# Reading mutations in a minibinder against a polyketide cyclase family protein

The target is a Planctomycetaceae protein, or possibly one domain of it, from the polyketide cyclase / dehydrase and lipid transport family.

Target sequence: MKTTASVEIDRPIEDVFDLTIHHVAEWSDVVIEDQIIEETPDVVGTTFRSITENQGEQMVFEGVVTQYQYPNLNAIQLVGQLFDIDAAYFFERITSHKTKVTQVSDVRPKGGLKIIFLLFGWLMKTASCKAAEKELNNLKEYCEQQEGAIS

The starting binder, 81 residues long: MTFDEQLDARNDQYGKVTSLFFQIARLLDEGDTPENRREIRRLARELFRVQDKLADINAKIYEDNGPVESYADIQAVRAAQ

A model of the two together, with the target as the first chain:
Amino acid sequence: MKTTASVEIDRPIEDVFDLTIHHVAEWSDVVIEDQIIEETPDVVGTTFRSITENQGEQMVFEGVVTQYQYPNLNAIQLVGQLFDIDAAYFFERITSHKTKVTQVSDVRPKGGLKIIFLLFGWLMKTASCKAAEKELNNLKEYCEQQEGAIS
Amino acid sequence: MTFDEQLDARNDQYGKVTSLFFQIARLLDEGDTPENRREIRRLARELFRVQDKLADINAKIYEDNGPVESYADIQAVRAAQ
Repeated sequence: MKTTASVEIDRPIEDVFDLTIHHVAEWSDVVIEDQIIEETPDVVGTTFRSITENQGEQMVFEGVVTQYQYPNLNAIQLVGQLFDIDAAYFFERITSHKTKVTQVSDVRPKGGLKIIFLLFGWLMKTASCKAAEKELNNLKEYCEQQEGAIS
Repeated sequence: MTFDEQLDARNDQYGKVTSLFFQIARLLDEGDTPENRREIRRLARELFRVQDKLADINAKIYEDNGPVESYADIQAVRAAQ
């Protein structure tokens, strides 16, 4: 199941990239914590644990950075109990003070969730698309309320 | 009910859809027992109730504002109020 969402943020690309990647727990309603496990000099191959929660349903993912290009791209792979995710954030400079953020993901269900995708795929995709849109709007609000340099 | 209250209610119901799907999936992975079958049926009934409520919320939003699909649409409705 593939999803994509986009938002335009009235802030320079460098700021938007840093806020998105390094402050996720501050703007996301879903990600509670990201814990670096092993950091690499090139960023690619950095491993981490991501803890998420949705209405009391907690999920833990083991993650790895698969692509990294400051300030335009951060891509990860997450391995979880119910599904695996390939996810990427793309950042495009529209103007010196406006950035387009595009989030793409590919969710691969496991076990019983495969059955749910087979029977309720449209509803599952709709819920996922709305969640991604809401998360990007949270990011937009966070970035536009945060003025000045990131420190 | 205000527009923002309708959006909050809709987002809450989409969160319930996801949570119910995860709970059912976990029970399916545990194995086929009478207890698990009863709980899956209960969760499925709740899922259908959530789906009906989403249809009602979306219909009311559409009736009041026309299509509201993107964040830009949300901001346009907010600016008009």

The target site has a hydrophobic patch that includes Leu82, Phe83, Leu113, Ile116, Phe120, Leu123 and Met124. Beside it lie a polar edge (Asn54, Gln55, Glu57) and a helical stretch carrying Lys130 and Lys134. The binder covers most of this with helix 1, helped by helix 2, a loop and helix 3.

Every structure and binding outcome here is computed, with nothing measured. Mutations are always in the binder, and each candidate is built on and compared with the reference, the best design so far.

## Candidate 1: F21Q and F48M

The F21Q/F48M variant is predicted to bind far worse than the starting reference. Binder Phe21, on helix 1, rests against target Ile116, Phe120, Leu123 and Met124, while Phe48 on helix 2 also meets Phe120. The variant has no reliable pose. A polar amide could be costly on such a greasy surface, but the two mutations cannot be separated.

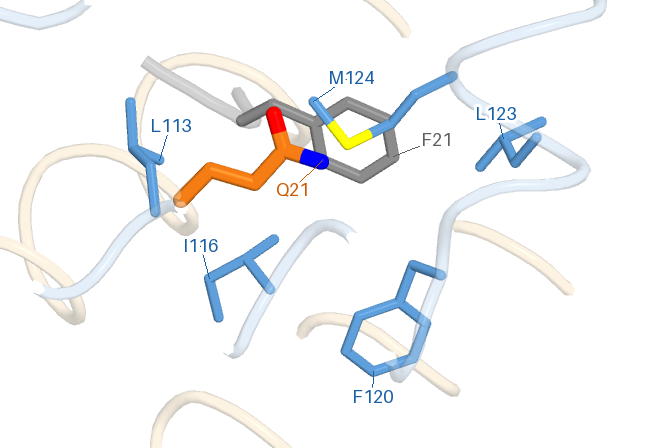
F21Q near target Ile116, Phe120 and Met124, with the old side chain gray, the new one orange and target residues blue. Dashes in these pictures mark polar contacts in a single prediction; some don't hold up in repeat predictions, and the text doesn't count them.

## Candidate 2: N11L and F21Y

N11L with F21Y leads to a large loss of predicted affinity. In the reference, binder Asn11 on helix 1 touches target Lys134, and binder Phe21 occupies the hydrophobic patch. No convincing complex emerges after mutation. Tyrosine's hydroxyl may be hard to bury there, although Leu11 could also contribute.

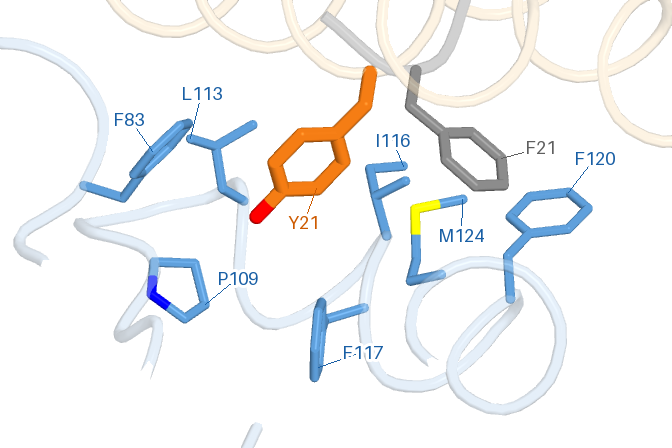
F21Y with target residues including Ile116, Phe117, Phe120 and Met124.

## Candidate 3: G15A and Q51D

Flag G15A/Q51D as probably indistinguishable from the reference in predicted binding. On helix 1, Ala15 keeps glycine's backbone hydrogen bond to target Asn54 and adds contact with Gln55. On helix 2, position 51 trades target Leu123 for Trp122. Binder Glu69 gains a salt bridge to target Lys130, while binder Asp12 loses its side-chain hydrogen bond to Gln55. These changes may cancel, and neither mutation is kept.

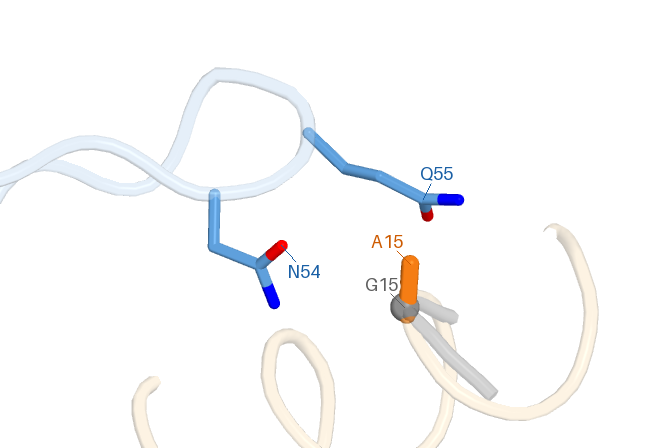
G15A beside target Asn54 and Gln55.

## Candidate 4: Y14F, K16L and F22M

For mutant Y14F/K16L/F22M, predicted binding is greatly diminished. All three sit on helix 1, where Tyr14 lies against target Thr126, Ala127 and Lys130, and Lys16 against target Gln55. Binder Phe22 nestles among target Glu57, Met59, Leu82, Phe83 and Leu113. Losing that well-surrounded ring is a plausible cause, but there is no dependable pose to check.

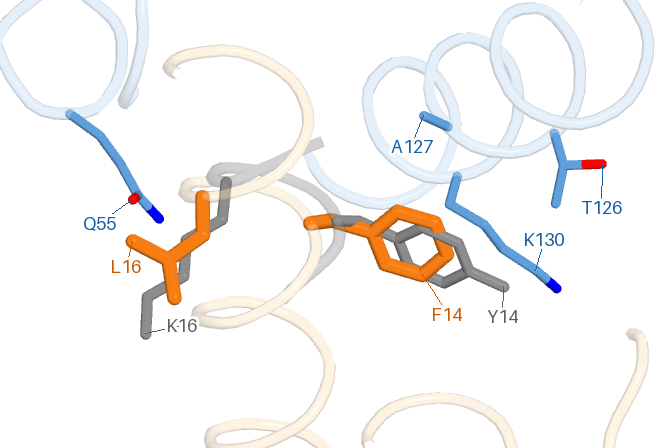
Y14F and K16L, with the variant laid onto the earlier design's pose, near target Gln55, Thr126, Ala127 and Lys130.

## Candidate 5: A25Q, R26G and F48H

If we introduce A25Q, R26G and F48H, we can expect far looser binding. On helix 1, Ala25 fits against target Gly112 and Leu113, and Arg26 forms a salt bridge with target Glu57. The variant cannot be placed with confidence. Glutamine may crowd the interface, glycine removes the charge and tends to destabilize helices, and His48 offers target Phe120 a more polar partner.

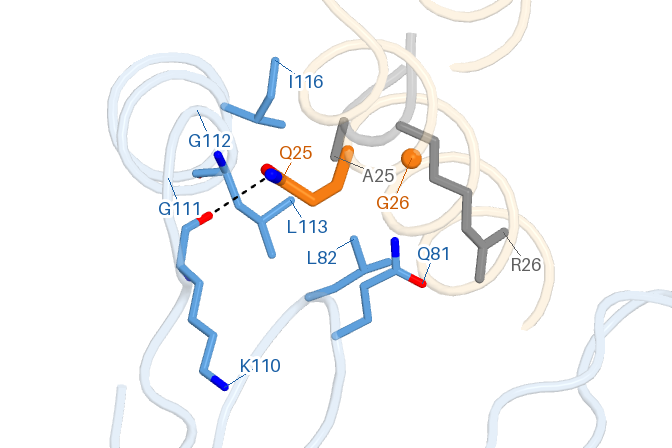
A25Q and R26G near target Leu82, Gly112 and Leu113.

## Candidate 6: N11W, D29N and F48L

The N11W/D29N/F48L variant is predicted to bind about as well as the reference. Binder Trp11 extends asparagine's contact with target Lys134 to Lys130 and Ala131. Late in helix 1, position 29 swaps a hydrogen bond to the target's Gly112 backbone for one to Gln81. Binder Leu48 still reaches target Phe120, suggesting that a ring is optional at position 48. The starting design remains the reference.

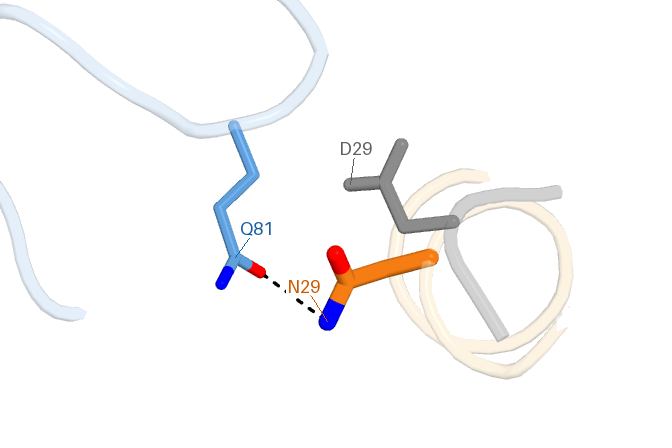
D29N and target Gln81, with the old binder laid onto the new pose.

## Candidate 7: N11F and F21P

N11F with F21P gives a gain in predicted affinity. Binder Phe11 touches target Lys130 as well as Lys134, plausibly along their hydrocarbon stems. Binder Pro21 retains target Ile116 and Met124 but gives up Phe120 and Leu123. Nearby, binder Val17 reaches target Met124, Leu28 reaches target Ile116, and Thr18 hydrogen bonds to target Asn54. Binder Arg10 also escapes the like charge of Lys130.

Proline usually disrupts helices, so this is surprising. It may let the neighboring residues settle differently, though Phe11 could equally deserve the credit. Both mutations enter the reference.

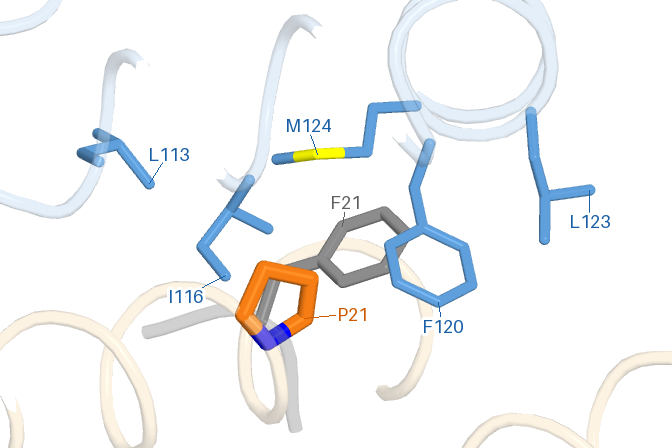
F21P with target Ile116, Phe120, Leu123 and Met124.

## Candidate 8: K16E and A25V

K16E/A25V gets flagged as far looser than the new reference in the prediction. Binder Val25 adds target Leu82 to alanine's contact with Leu113, but binder Arg26 loses its own hold on Leu82. Binder Glu16 only grazes target Gln55, and Asp12 loses its hydrogen bonding to that residue. Crowding by valine, a disturbed polar edge, or both could be responsible.

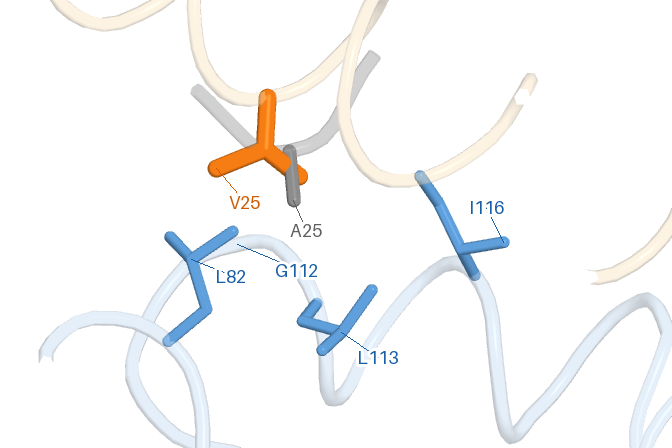
A25V near target Leu82, Gly112, Leu113 and Ile116.

## Candidate 9: R26H, F48M and R78L

In mutant R26H/F48M/R78L, modelled binding is diminished. Binder His26 loses the salt bridge to target Glu57 and only brushes Gln81 and Leu82, as might be expected of a shorter, mostly neutral side chain. Binder Met48 lets go of target Phe120. On helix 3, Arg78 scarcely reaches target Glu141 and Leu78 has no stable contact, so the first two mutations seem likelier causes.

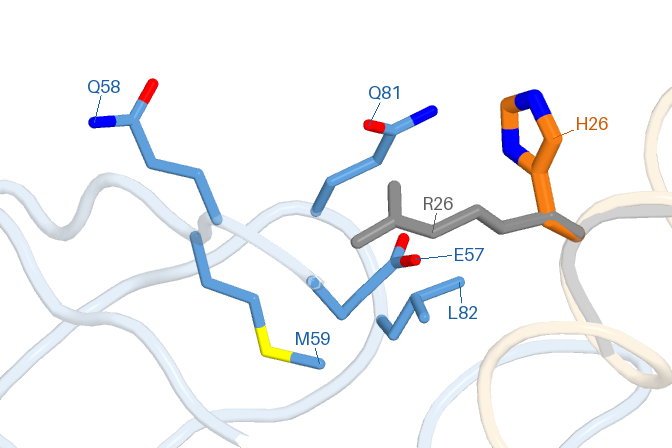
R26H with target Glu57, Gln81 and Leu82.

## Candidate 10: S19R, A25S and E69Q

Introduce S19R, A25S and E69Q, and predicted binding becomes far looser. Arg19 on helix 1 and Ser25 keep the old contacts and add hydrogen bonds, to target Gln55 and the Leu113 backbone respectively. In the binder's loop, Gln69 retains the backbone hydrogen bond to target Lys130 but loses the salt bridge. The new bonds may not repay that loss and the cost of stripping water from polar groups.

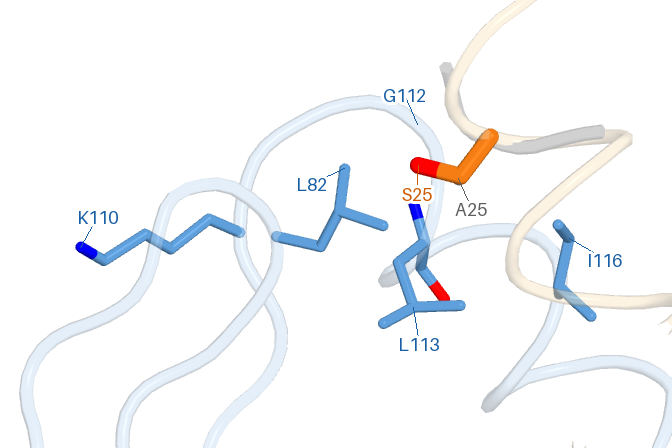
A25S near target Leu82, Gly112 and Leu113.

## Candidate 11: A25L and R26Q

The A25L/R26Q variant is computed to bind far worse. Binder Leu25 spreads beyond target Leu113 to Leu82, Gly112 and Ile116, while Gln26 hardly reaches target Glu57, arginine's charged partner. Binder Pro21 loses target Met124, and Phe22 loses target Phe83 and Leu113. Leucine may be gaining its contacts by propping its neighbors off the surface.

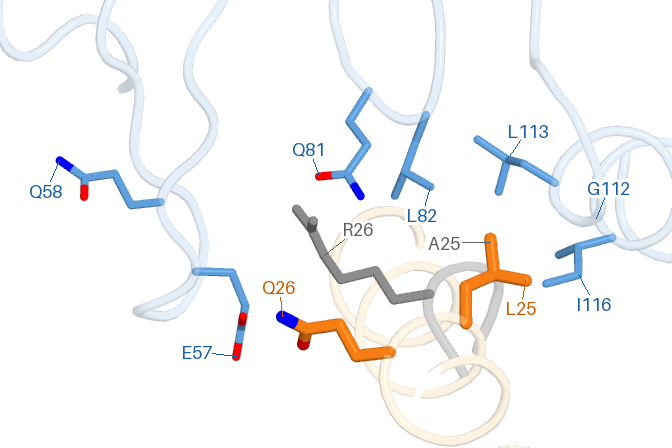
A25L and R26Q with target Glu57, Leu82, Leu113 and Ile116.

## Candidate 12: V17I, L28I and Q51I

V17I, L28I and Q51I together yield a predicted affinity gain. On helix 1, Ile17 keeps target Leu123, Met124 and Ala127, and Ile28 keeps target Gly112 and Ile116. Binder Ile51 touches target Leu123, where glutamine also touches Trp122. The partners change little, so better hydrophobic fit around Leu123 is only an inference. All three mutations carry forward.

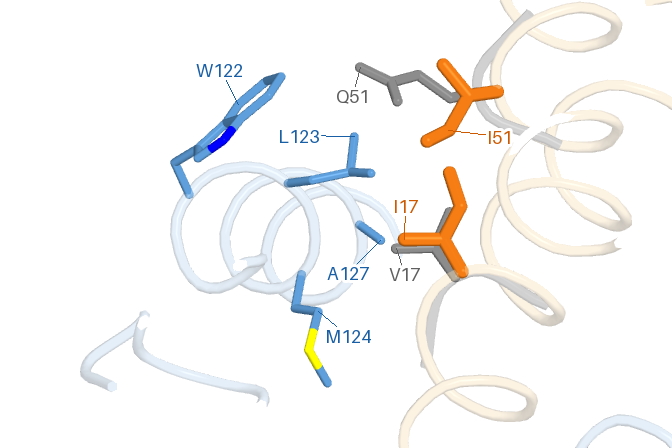
V17I and Q51I near target Trp122, Leu123, Met124 and Ala127.

## Candidate 13: Y14E, G15K and L47K

Flag Y14E/G15K/L47K as predicted to be far looser than the reference. Beforehand, binder Tyr14 covers target Ala127 and Lys130, Gly15 bonds to target Asn54, and Leu47 on helix 2 meets target Phe120. Afterward, no trustworthy pose remains. Each mutation puts a charge at a close or hydrophobic contact, where burial is probably expensive.

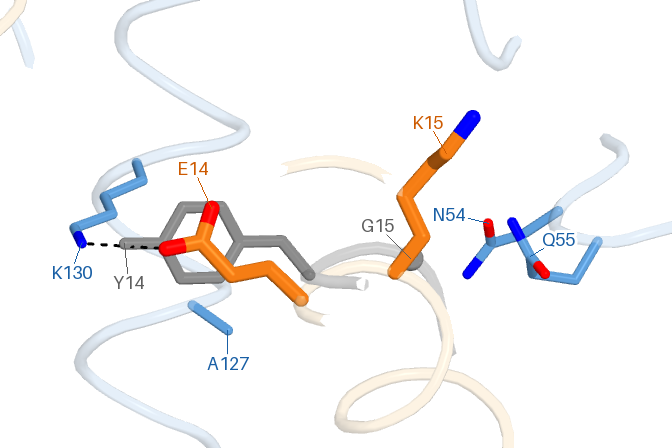
Y14E and G15K with target Asn54, Gln55, Ala127 and Lys130.

## Candidate 14: F11R and L47F

Mutant F11R/L47F shows enhanced predicted binding. Binder Phe47 meets target Phe120 as leucine does, perhaps benefiting from ring-to-ring packing. Binder Arg11 keeps target Lys134 but drops Lys130. Elsewhere, binder Tyr14 regains target Thr126, and Tyr71 on helix 3 adds a backbone hydrogen bond to target Glu133. Charge does not readily explain the result, since Arg11 sits by a lysine and binder Arg10 again approaches Lys130. The pair joins the reference.

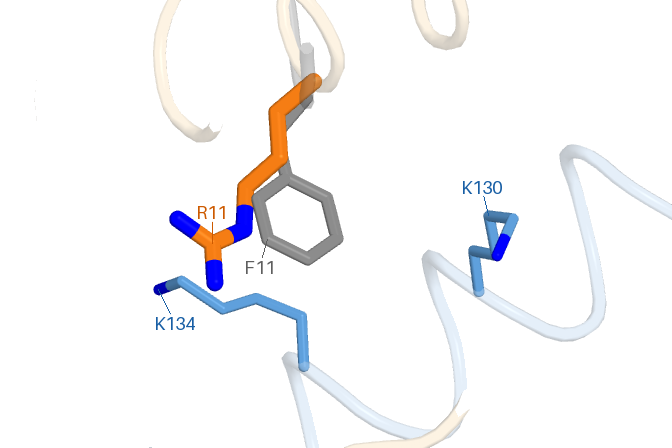
F11R beside target Lys130 and Lys134.

## Candidate 15: D12G, P21I and R26Y

If we make D12G, P21I and R26Y, we see far looser modelled binding. Binder Gly12 loses aspartate's hydrogen bonding to target Gln55. Binder Tyr26 leans on target Gln81 and Leu82 but cannot replace the salt bridge to Glu57. Binder Ile21 keeps proline's partners, although Ile17 slips off target Met124 and Ala127. Losing polar anchors at both ends of the contact may be decisive.

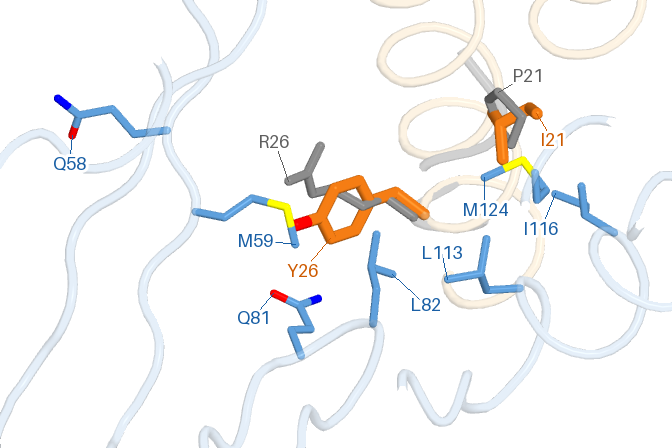
R26Y and P21I near target Gln81, Leu82, Ile116 and Met124.

## Candidate 16: G15Q and A25Y

The G15Q/A25Y variant is expected to bind far worse. Binder Gln15 keeps the backbone bond to target Asn54 and adds a hydrogen bond to Gln55, while Tyr25 extends from target Leu113 to Leu82 and Gly112. However, binder Asp12 loses its backbone bond to Gln55, Ile24 loses target Ile116, and Arg26 loses Leu82. Added bulk again seems to displace existing contacts.

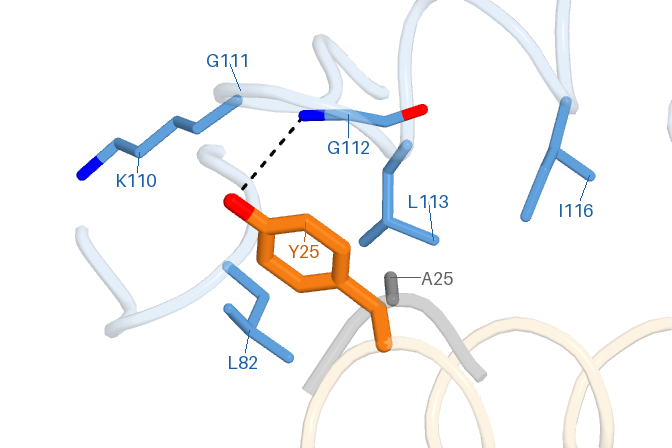
A25Y with target Leu82, Gly112, Leu113 and Ile116.

## Candidate 17: I24V, R26D and E69K

I24V, R26D and E69K bring a large predicted affinity loss. On helix 1, Val24 shortens a side chain that touches target Ile116. The other mutations reverse the binder's charges opposite target Glu57 and Lys130, likely turning salt bridges into repulsion. No credible pose is available to confirm that, and the reference stands.

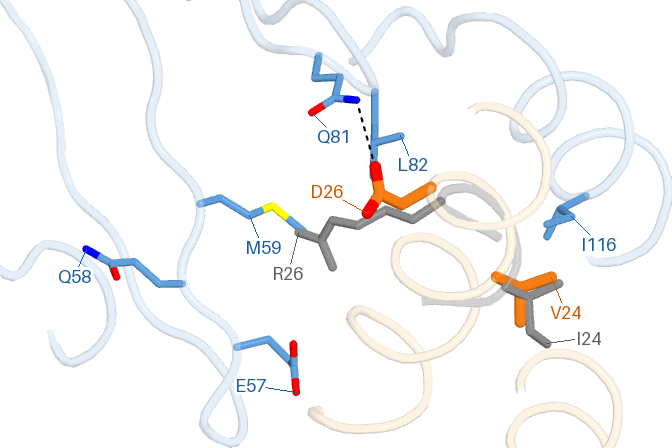
R26D and I24V near target Glu57, Leu82 and Ile116.

## What the predictions favor

The best design is candidate 14, with far better predicted binding than the start. Relative to the starting sequence, it carries N11R, V17I, F21P, L28I, L47F and Q51I.

Final sequence: MTFDEQLDARRDQYGKITSLPFQIARLIDEGDTPENRREIRRLAREFFRVIDKLADINAKIYEDNGPVESYADIQAVRAAQ

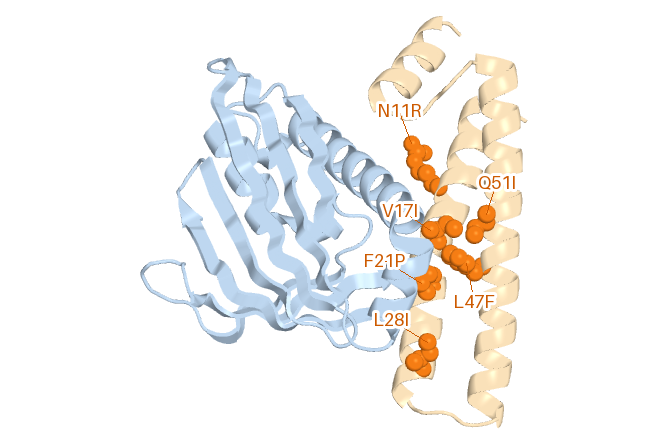
The final complex, with the target pale blue, the binder pale orange and side chains that differ from the start as orange spheres.

Every candidate combines mutations, so single-position preferences are inferences. The predictions favor hydrophobic binder residues over the target's greasy patch: Ile17, Pro21, Phe22 and Ile24 on helix 1, backed by Phe47, Phe48 and Ile51 on helix 2. Binder Tyr14 covers the adjoining target helix, while position 11 accepts quite different side chains.

Around that core, they favor keeping binder Arg26 paired with target Glu57, binder Glu69 with target Lys130, and binder Asp12 with target Gln55. Binder position 25 does best as alanine, and position 15 as glycine or alanine.

The things to avoid in the binder are bulk at 15 or 25, polar groups at 21, a charge at 47, and loss of either salt bridge. Candidates with those changes are predicted to bind less well, even when the new side chain makes additional contacts.